The target was an acyl carrier protein from Pseudoxanthomonas, with this sequence: MPQKQQIKEFILQNFLFSDDPSAVGDQDSLIQGGIIDSTGIHELVFFLEDAFKLQIAAEEMTPANFDTIQTVDAFVSRKLAVAV

The binder was a nanobody of 122 residues, which started as: DVQLVESGGGLVQPGGSLRLSCAASGFTSSIISMGWFRQAPGKEREFIGAINLKSGRPFYAVSVKGRFTISRDNSKNTLYLQMNSLRPEDTAVYYCAAIVRNPERGIIKRYWGQGTLVTVSS

Predicted complex (target, then binder):
């Protein structure tokens, strides 16, 4: 499964209660509208660490890294590039 | 914008039942899902369950599974929470919520009602 698609499906199911890919755009803000709060960031980080075998530091758990599907995908890609 | 108004709260004895209603108005055609949360005194707001408005599929928290049922009317503008076998631990302010996508602004936003108090006590 493509990386972004896997991230999008998790967000759809766990934060939006949907299985419709058109319910969210890849650049839609999830934090500004209160969909993902501080607890939600920790839930998303737990998923990313498990799914992609990453370690995410506390100082990296910022809104800038997790505001949209696109920024989450870019963050995961950056972490995977360093982990080699 | 979406406005949500809860009703149906009140005092009920342990083991009793109560049905909460949530009336949605405004730009209701843009709602992706609606749900219920509750907040007991001194605690964080707790998810109870939600329903996807397109599919009609419900989602429930483990703490209420089997006791609470989420449904909606035919217009899709009123959400219901049927609460059975109520316990003192269910005492909380119950909030309705709606998730709305605004593609023009690139925002997905959760809207909240004002809440309705449910007290389970003898």
């Amino acid at each position: 499964m493509p990386q972004k698609q896997q991230i999008k499906e998790f967000i759809l199911q766990n934060f939006l209660f949907s299985d419709d890919p058109s319910a969210v755009g890849d650049q839609d803000s999830l934090i500004q509208g209160g969909i993902i709060d501080s607890t939600g960031i920790h839930e998303l980080v737990f998923f990313l660490e498990d799914a992609f075998k990453l370690q995410i530091a506390a100082e990296e758990m910022t809104p800038a890294n997790f505001d949209t599907i696109q920024t989450v995908d870019a963050f995961v890609s950056r972490k995977l590039a360093v982990a080699v | 914008d979406v406005q949500l108004v809860e009703s149906g709260g009140g005092l009920v004895q342990p083991g009793g039942s109560l049905r909460l209603s949530c009336a949605a108005s405004g730009f209701t055609s843009s709602i992706i899902s609606m749900g219920w949360f509750r907040q007991a005194p001194g605690k964080e707001r707790e998810f109870i369950g939600a329903i996807n408005l397109k599919s009609g599929r419900p989602f429930y928290a483990v703490s209420v599974k089997g006791r609470f049922t989420i449904s909606r009317d035919n217009s899709k503008n009123t959400l219901y929470l049927q609460m059975n076998s109520l316990r003192p631990e269910d005492t909380a302010v119950y909030y309705c919520a709606a998730i709305v996508r605004n593609p023009e602004r690139g925002i997905i936003k959760r809207y909240w009602g004002q809440g309705t108090l449910v007290t389970v006590s003898s």

Let's begin at the site, numbering each chain sequentially and not by an antibody scheme. The target's Phe17 lay against binder residues Phe47, Ala50, Phe59 and Ile99. Beside it, the target's Asp19 and Asp20 formed salt bridges with Arg57 and Lys54 of the binder's CDR2 loop, while CDR3 ran along the target from Ser22 to Ile35.

All the structures and effects here came from computation, not from experiment. Each variant was built on the best design so far, which I'll call the reference, and compared with it.

## Variant 1: R101S and G106R

Together, the CDR3 swaps R101S and G106R seemed to help predicted binding. Arg101 had touched the target's Val24, hydrogen-bonded to the Ser22 backbone and formed a salt bridge with Asp28, whereas serine only grazed Ala23. Arg106 kept glycine's backbone bond to the target's Ser29 and added a hydrogen bond to Gln27, while the binder's Ile107 settled against Gln32 and Gly33. This comparison could not divide the credit, and both swaps went into the reference.

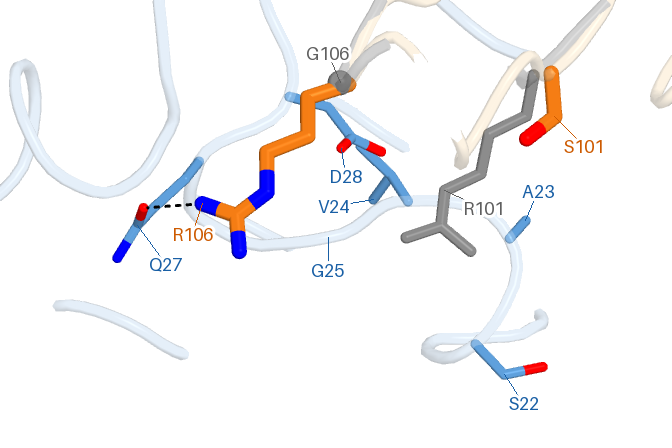
R101S and G106R near target residues Ser22 to Gly25, Gln27 and Asp28, with old side chains gray, new ones orange and the target blue. Dashes in these pictures mark polar contacts in a single prediction; the text counts only contacts that most of the models share.

## Variant 2: F59P

What F59P did to modelled binding was essentially nothing. The CDR2 phenylalanine had rested on the target's Phe17, and proline made no lasting contact. That ring contact appeared dispensable, and the reference stood.

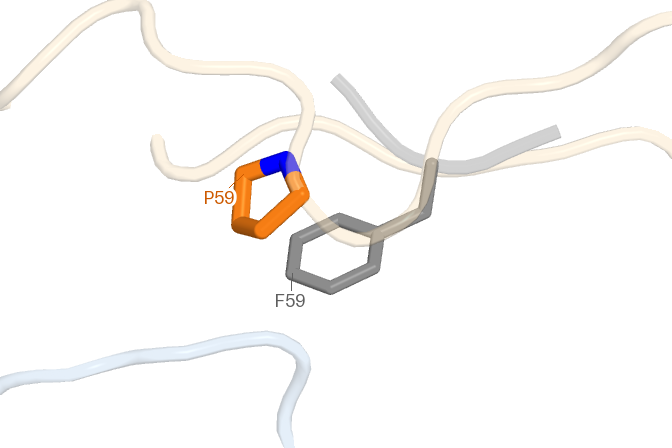
F59P, with the old binder laid onto the new pose and no target residue close enough to draw.

## Variant 3: R106G

For R106G, the predicted change in binding was negligible. Glycine lost the bonds to the target's Gln27 and Ser29, and the binder's Ile32 and Ile107 lost their packing. So Arg106 seemed unnecessary while Ser101 was present, though it stayed in the reference.

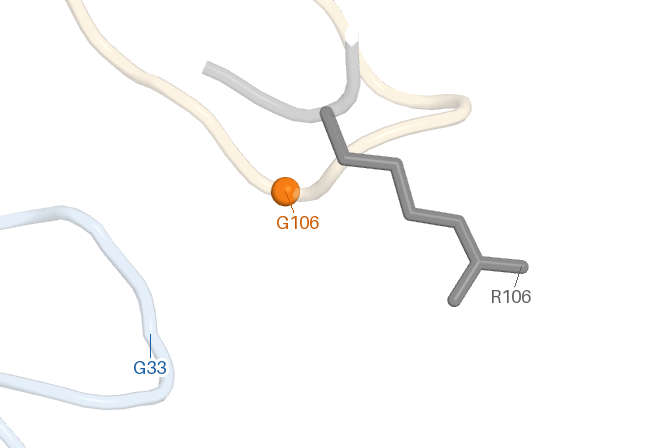
R106G near the target's Gly33, with the old binder laid onto the new pose.

## Variant 4: S101M

Computed affinity after S101M turned out about the same. Serine had brushed the target's Ala23, and the longer methionine found no stable partner. The pose shifted, with framework Phe37 replacing Phe47 against the target's Phe17, perhaps an even trade. The swap was not kept.

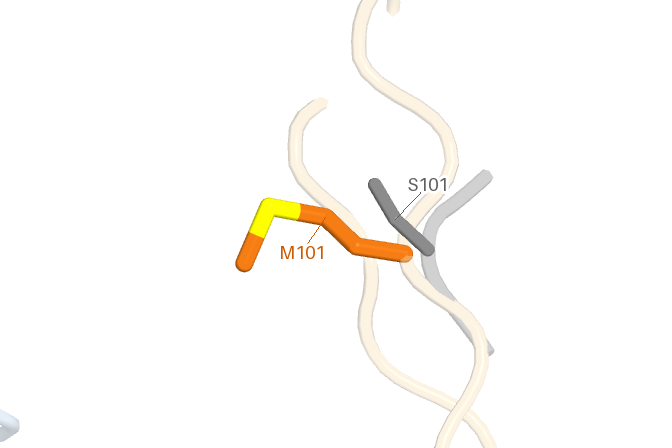
S101M, with the old binder laid onto the new pose and no target residue within drawing range.

## Variant 5: S33A

S33A, in CDR1, yielded a binder predicted to match the reference. Serine's hydrogen bond to the backbone of the target's Leu16 gave way to alanine packing on Phe17. The pose again shifted toward the binder's Phe37, and new packing may have offset the lost bonding. The reference kept serine.

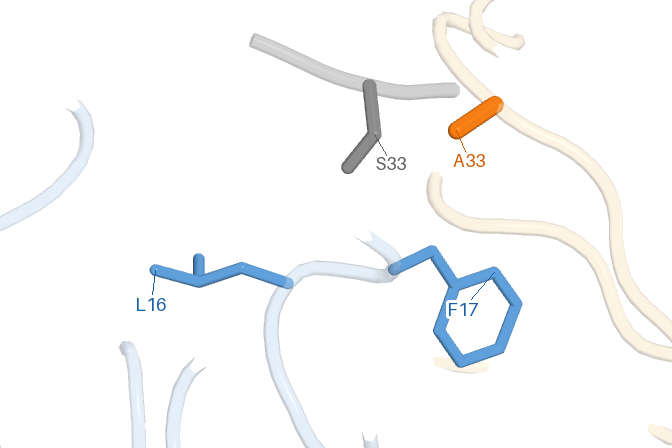
S33A beside the target's Leu16 and Phe17.

## Variant 6: I108L

The I108L swap seemed to hurt predicted binding and was dropped. In CDR3, Ile108 had fitted among the target's Val24, Asp28, Leu30 and Ile35. Leucine held the backbone bond to Ser29 but lost Leu30. These side chains are the same size, so I read this as a preference for shape.

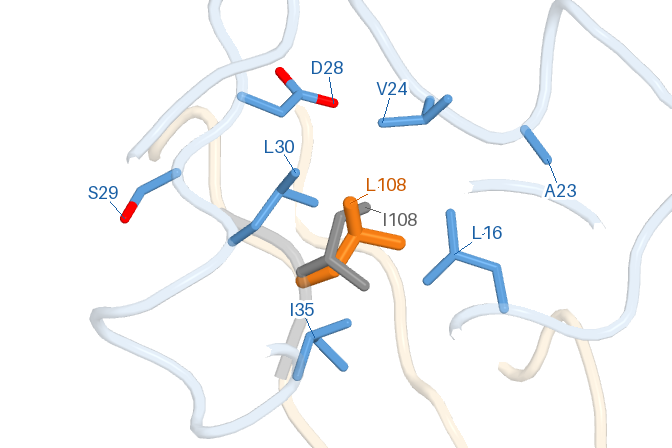
I108L among the target's Val24, Asp28, Ser29, Leu30 and Ile35.

## Variant 7: I32Y and A50V

What I32Y and A50V did to expected binding was reduce it sharply. Ile32 in CDR1 had touched the target's Ala23, and Ala50 in CDR2 had touched Phe17. Either larger side chain might have crowded the interface, but the variant could not be placed reliably, so contacts offered no explanation. Neither swap was kept.

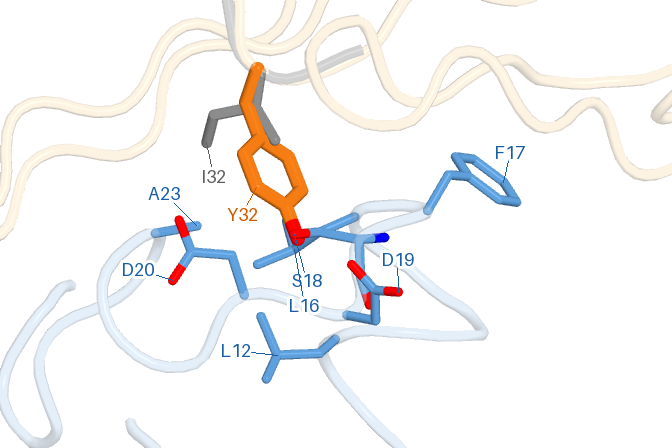
I32Y laid onto the earlier design's pose, near target residues Leu16 to Asp20 and Ala23.

## Variant 8: R110T

For R110T, the predicted change in binding was a large decrease. Arg110 had tied CDR3 to the target's Gly33 through a bond between backbones. Threonine lost that bond and merely skimmed Phe17 in a shifted pose. Similar shifts had been harmless earlier, which made the missing bond the likelier cause. Arginine stayed.

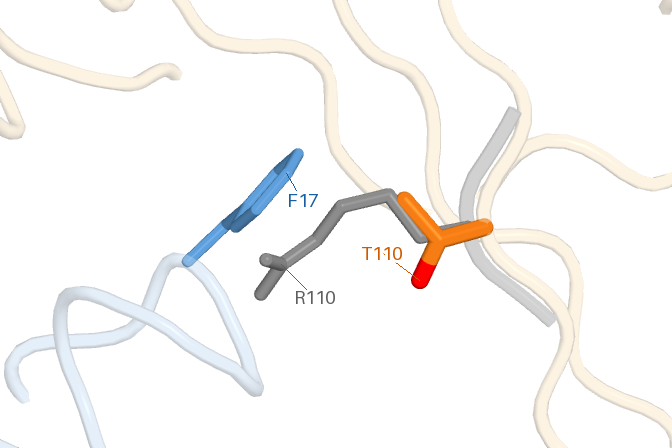
R110T near the target's Phe17, with the old binder laid onto the new pose.

## Variant 9: R110E

Modelled affinity after R110E turned out far lower, and the reference stood. Glutamate held no lasting contact, so the bond to the target's Gly33 vanished again, along with packing by the binder's Ile107. A negative charge may have suited this acidic target poorly, but neutral threonine had fared badly too.

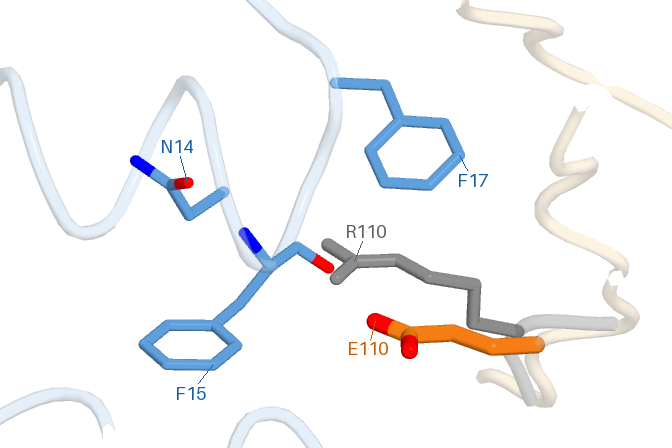
R110E near the target's Asn14, Phe15 and Phe17, with the old binder laid onto the new pose.

## Variant 10: N52D

N52D, in CDR2, yielded a binder predicted to be tighter, and it became the reference. Asparagine had bonded to the backbone of the target's Phe17. Aspartate instead packed on Ser18 and hydrogen-bonded to both Ser18 and the Asp19 backbone, while the binder's Ser55 gained a bond to Asp19. Notice that this brought two negative charges close together. The richer bonding apparently outweighed their repulsion.

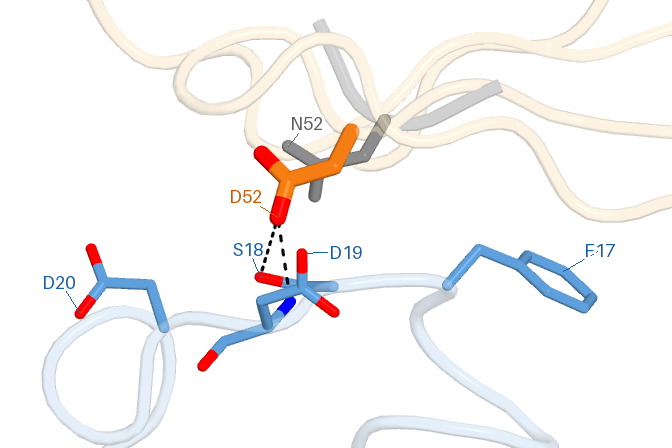
N52D beside the target's Phe17, Ser18, Asp19 and Asp20.

## Variant 11: P58L

The P58L swap seemed to do nothing to computed binding and was left behind. Neither proline nor leucine at this CDR2 position engaged the target steadily. The neighboring Arg57 lost its packing on the target's Asp19 at no evident cost.

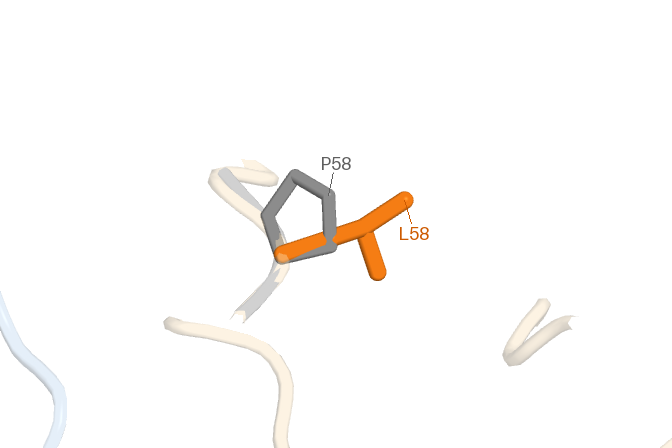
P58L, with no target residue near enough to draw.

## Variant 12: D52N and I108V

What D52N and I108V did to predicted binding was reduce it. Asn52 returned to the backbone of the target's Phe17, giving up the bonds to Ser18 and Asp19. The shorter Val108 kept the target's Val24 and Ile35 but no longer reached Asp28 or Leu30. Either loss could have mattered, and neither swap went forward.

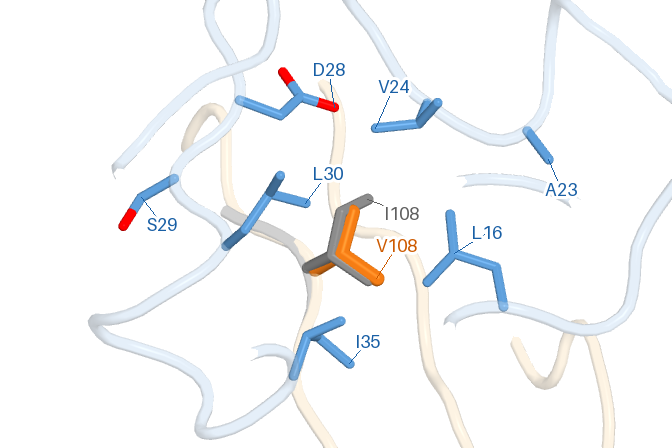
I108V among the target's Val24, Asp28, Ser29, Leu30 and Ile35.

## Variant 13: D52Y and R57V

For D52Y with R57V, the computed change in binding was a steep fall. Tyr52 lay against target residues Phe17 to Asp19 without aspartate's hydrogen bonds, and Val57 gave up the salt bridge to Asp19. Stripping polar partners from CDR2 probably explained the result, though the two effects could not be separated. The pair was dropped.

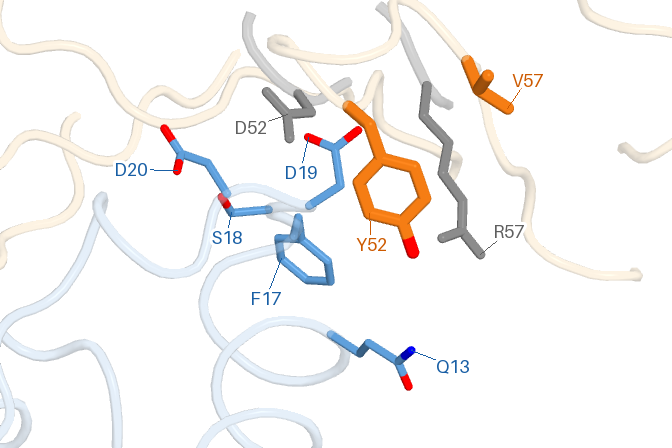
D52Y and R57V near the target's Gln13 and Phe17 to Asp20.

## Variant 14: F59V

Predicted affinity after F59V turned out essentially unchanged. Phe59 had leaned on the target's Phe17 and Ser18, while valine scarcely reached Phe17. As with proline, losing the ring seemed to cost little, and the reference stood.

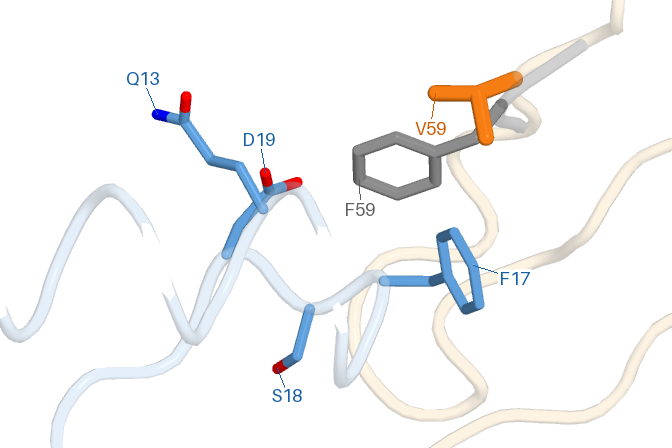
F59V near the target's Gln13, Phe17, Ser18 and Asp19.

## Variant 15: I108T

I108T yielded a binder expected to be looser, and it was not kept. Threonine hydrogen-bonded to the target's Asp28 but lost the packing on Asp28 and Leu30 and the backbone bond to Ser29. Leucine, valine and threonine had all missed Leu30, suggesting that isoleucine's reach into this hydrophobic patch mattered.

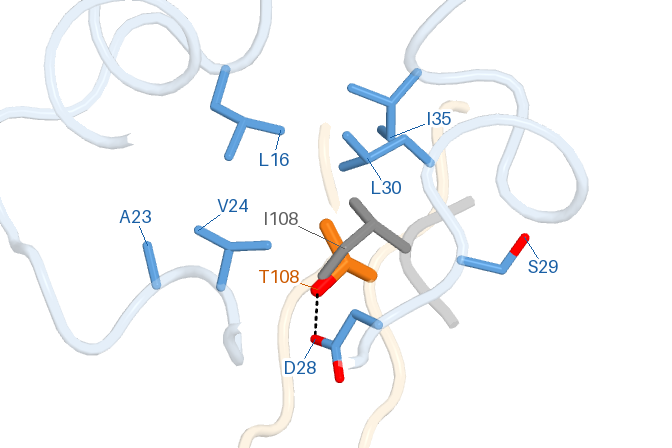
I108T among the target's Val24, Asp28, Ser29, Leu30 and Ile35.

## Variant 16: R110I

The R110I swap seemed to help modelled binding, and it entered the reference. Isoleucine preserved the backbone bond to the target's Gly33 and added packing on Gly34. So positive charge was apparently not required here. Threonine and glutamate had both lost that bond, whereas isoleucine probably gained by adding nonpolar contact while keeping it.

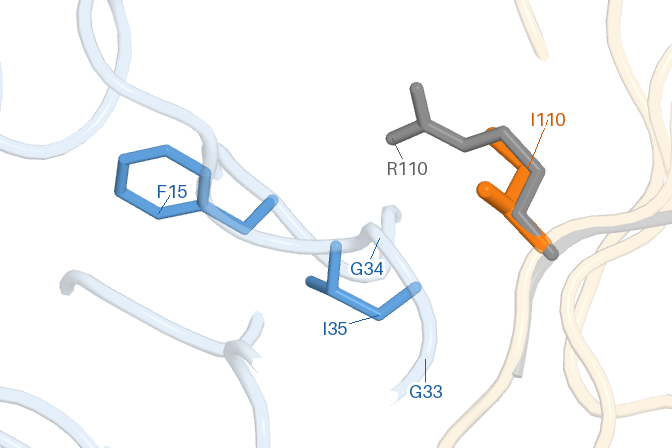
R110I beside the target's Phe15, Gly33, Gly34 and Ile35.

## Variant 17: S101R

What S101R did to predicted binding was next to nothing, so serine stayed. In place of a glancing touch on the target's Ala23, arginine recovered its contacts with Ser22 and Val24 and its salt bridge with Asp28. The contacts did not explain why this brought no gain, and credit for the first paired swap remained unsettled.

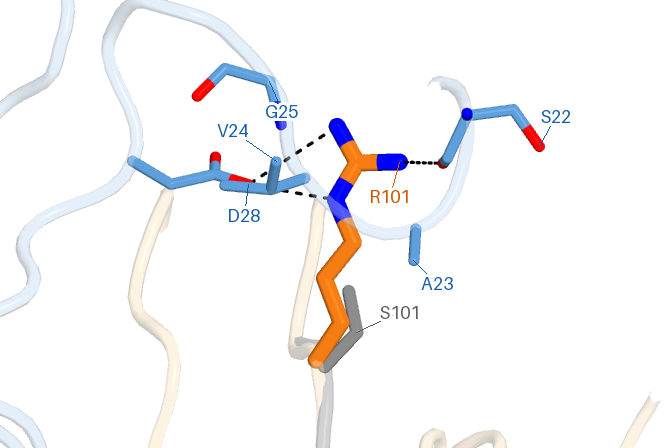
S101R near target residues Ser22 to Gly25 and Asp28.

## What the predictions favored

The best design carried N52D, R101S, G106R and R110I. It had a confidently modelled interface and was predicted to bind far better than the start.

Its sequence was: DVQLVESGGGLVQPGGSLRLSCAASGFTSSIISMGWFRQAPGKEREFIGAIDLKSGRPFYAVSVKGRFTISRDNSKNTLYLQMNSLRPEDTAVYYCAAIVSNPERRIIKIYWGQGTLVTVSS

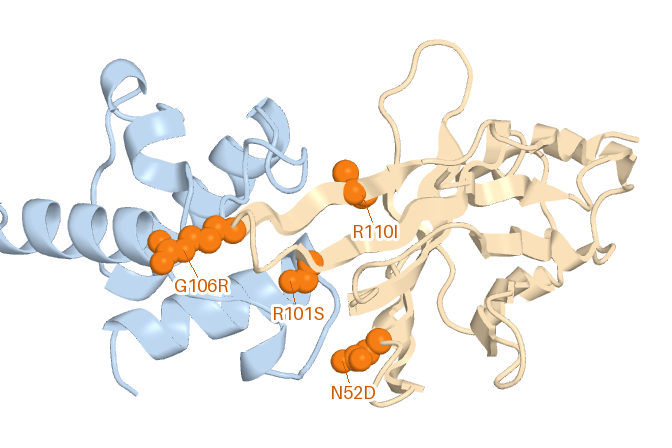
The whole final complex, with the target pale blue, the binder pale orange and side chains that differ from the start as orange spheres.

So what did this target want from a binder? In CDR3, the predictions favored backbone bonds to the target's Ser29 and Gly33, with isoleucine at binder position 108 reaching Leu30 and isoleucine at 110 packing on Gly34. In CDR2, they favored aspartate at 52, bonding to the target's Ser18 and Asp19 with polar neighbors around it. The binder's Phe47, Ala50 and Ile99 supplied a nonpolar surface for the target's Phe17, though none was tested alone.

Binder positions 33, 58, 59, 101 and 106 tolerated the single swaps tried. The predictions argued against leucine or threonine at 108, and strongly against threonine or glutamate at 110. On the evidence of pairs only, they also disfavored enlarging 32 and 50, combining Asn52 with Val108, and trading the charged side chains at 52 and 57 for tyrosine and valine.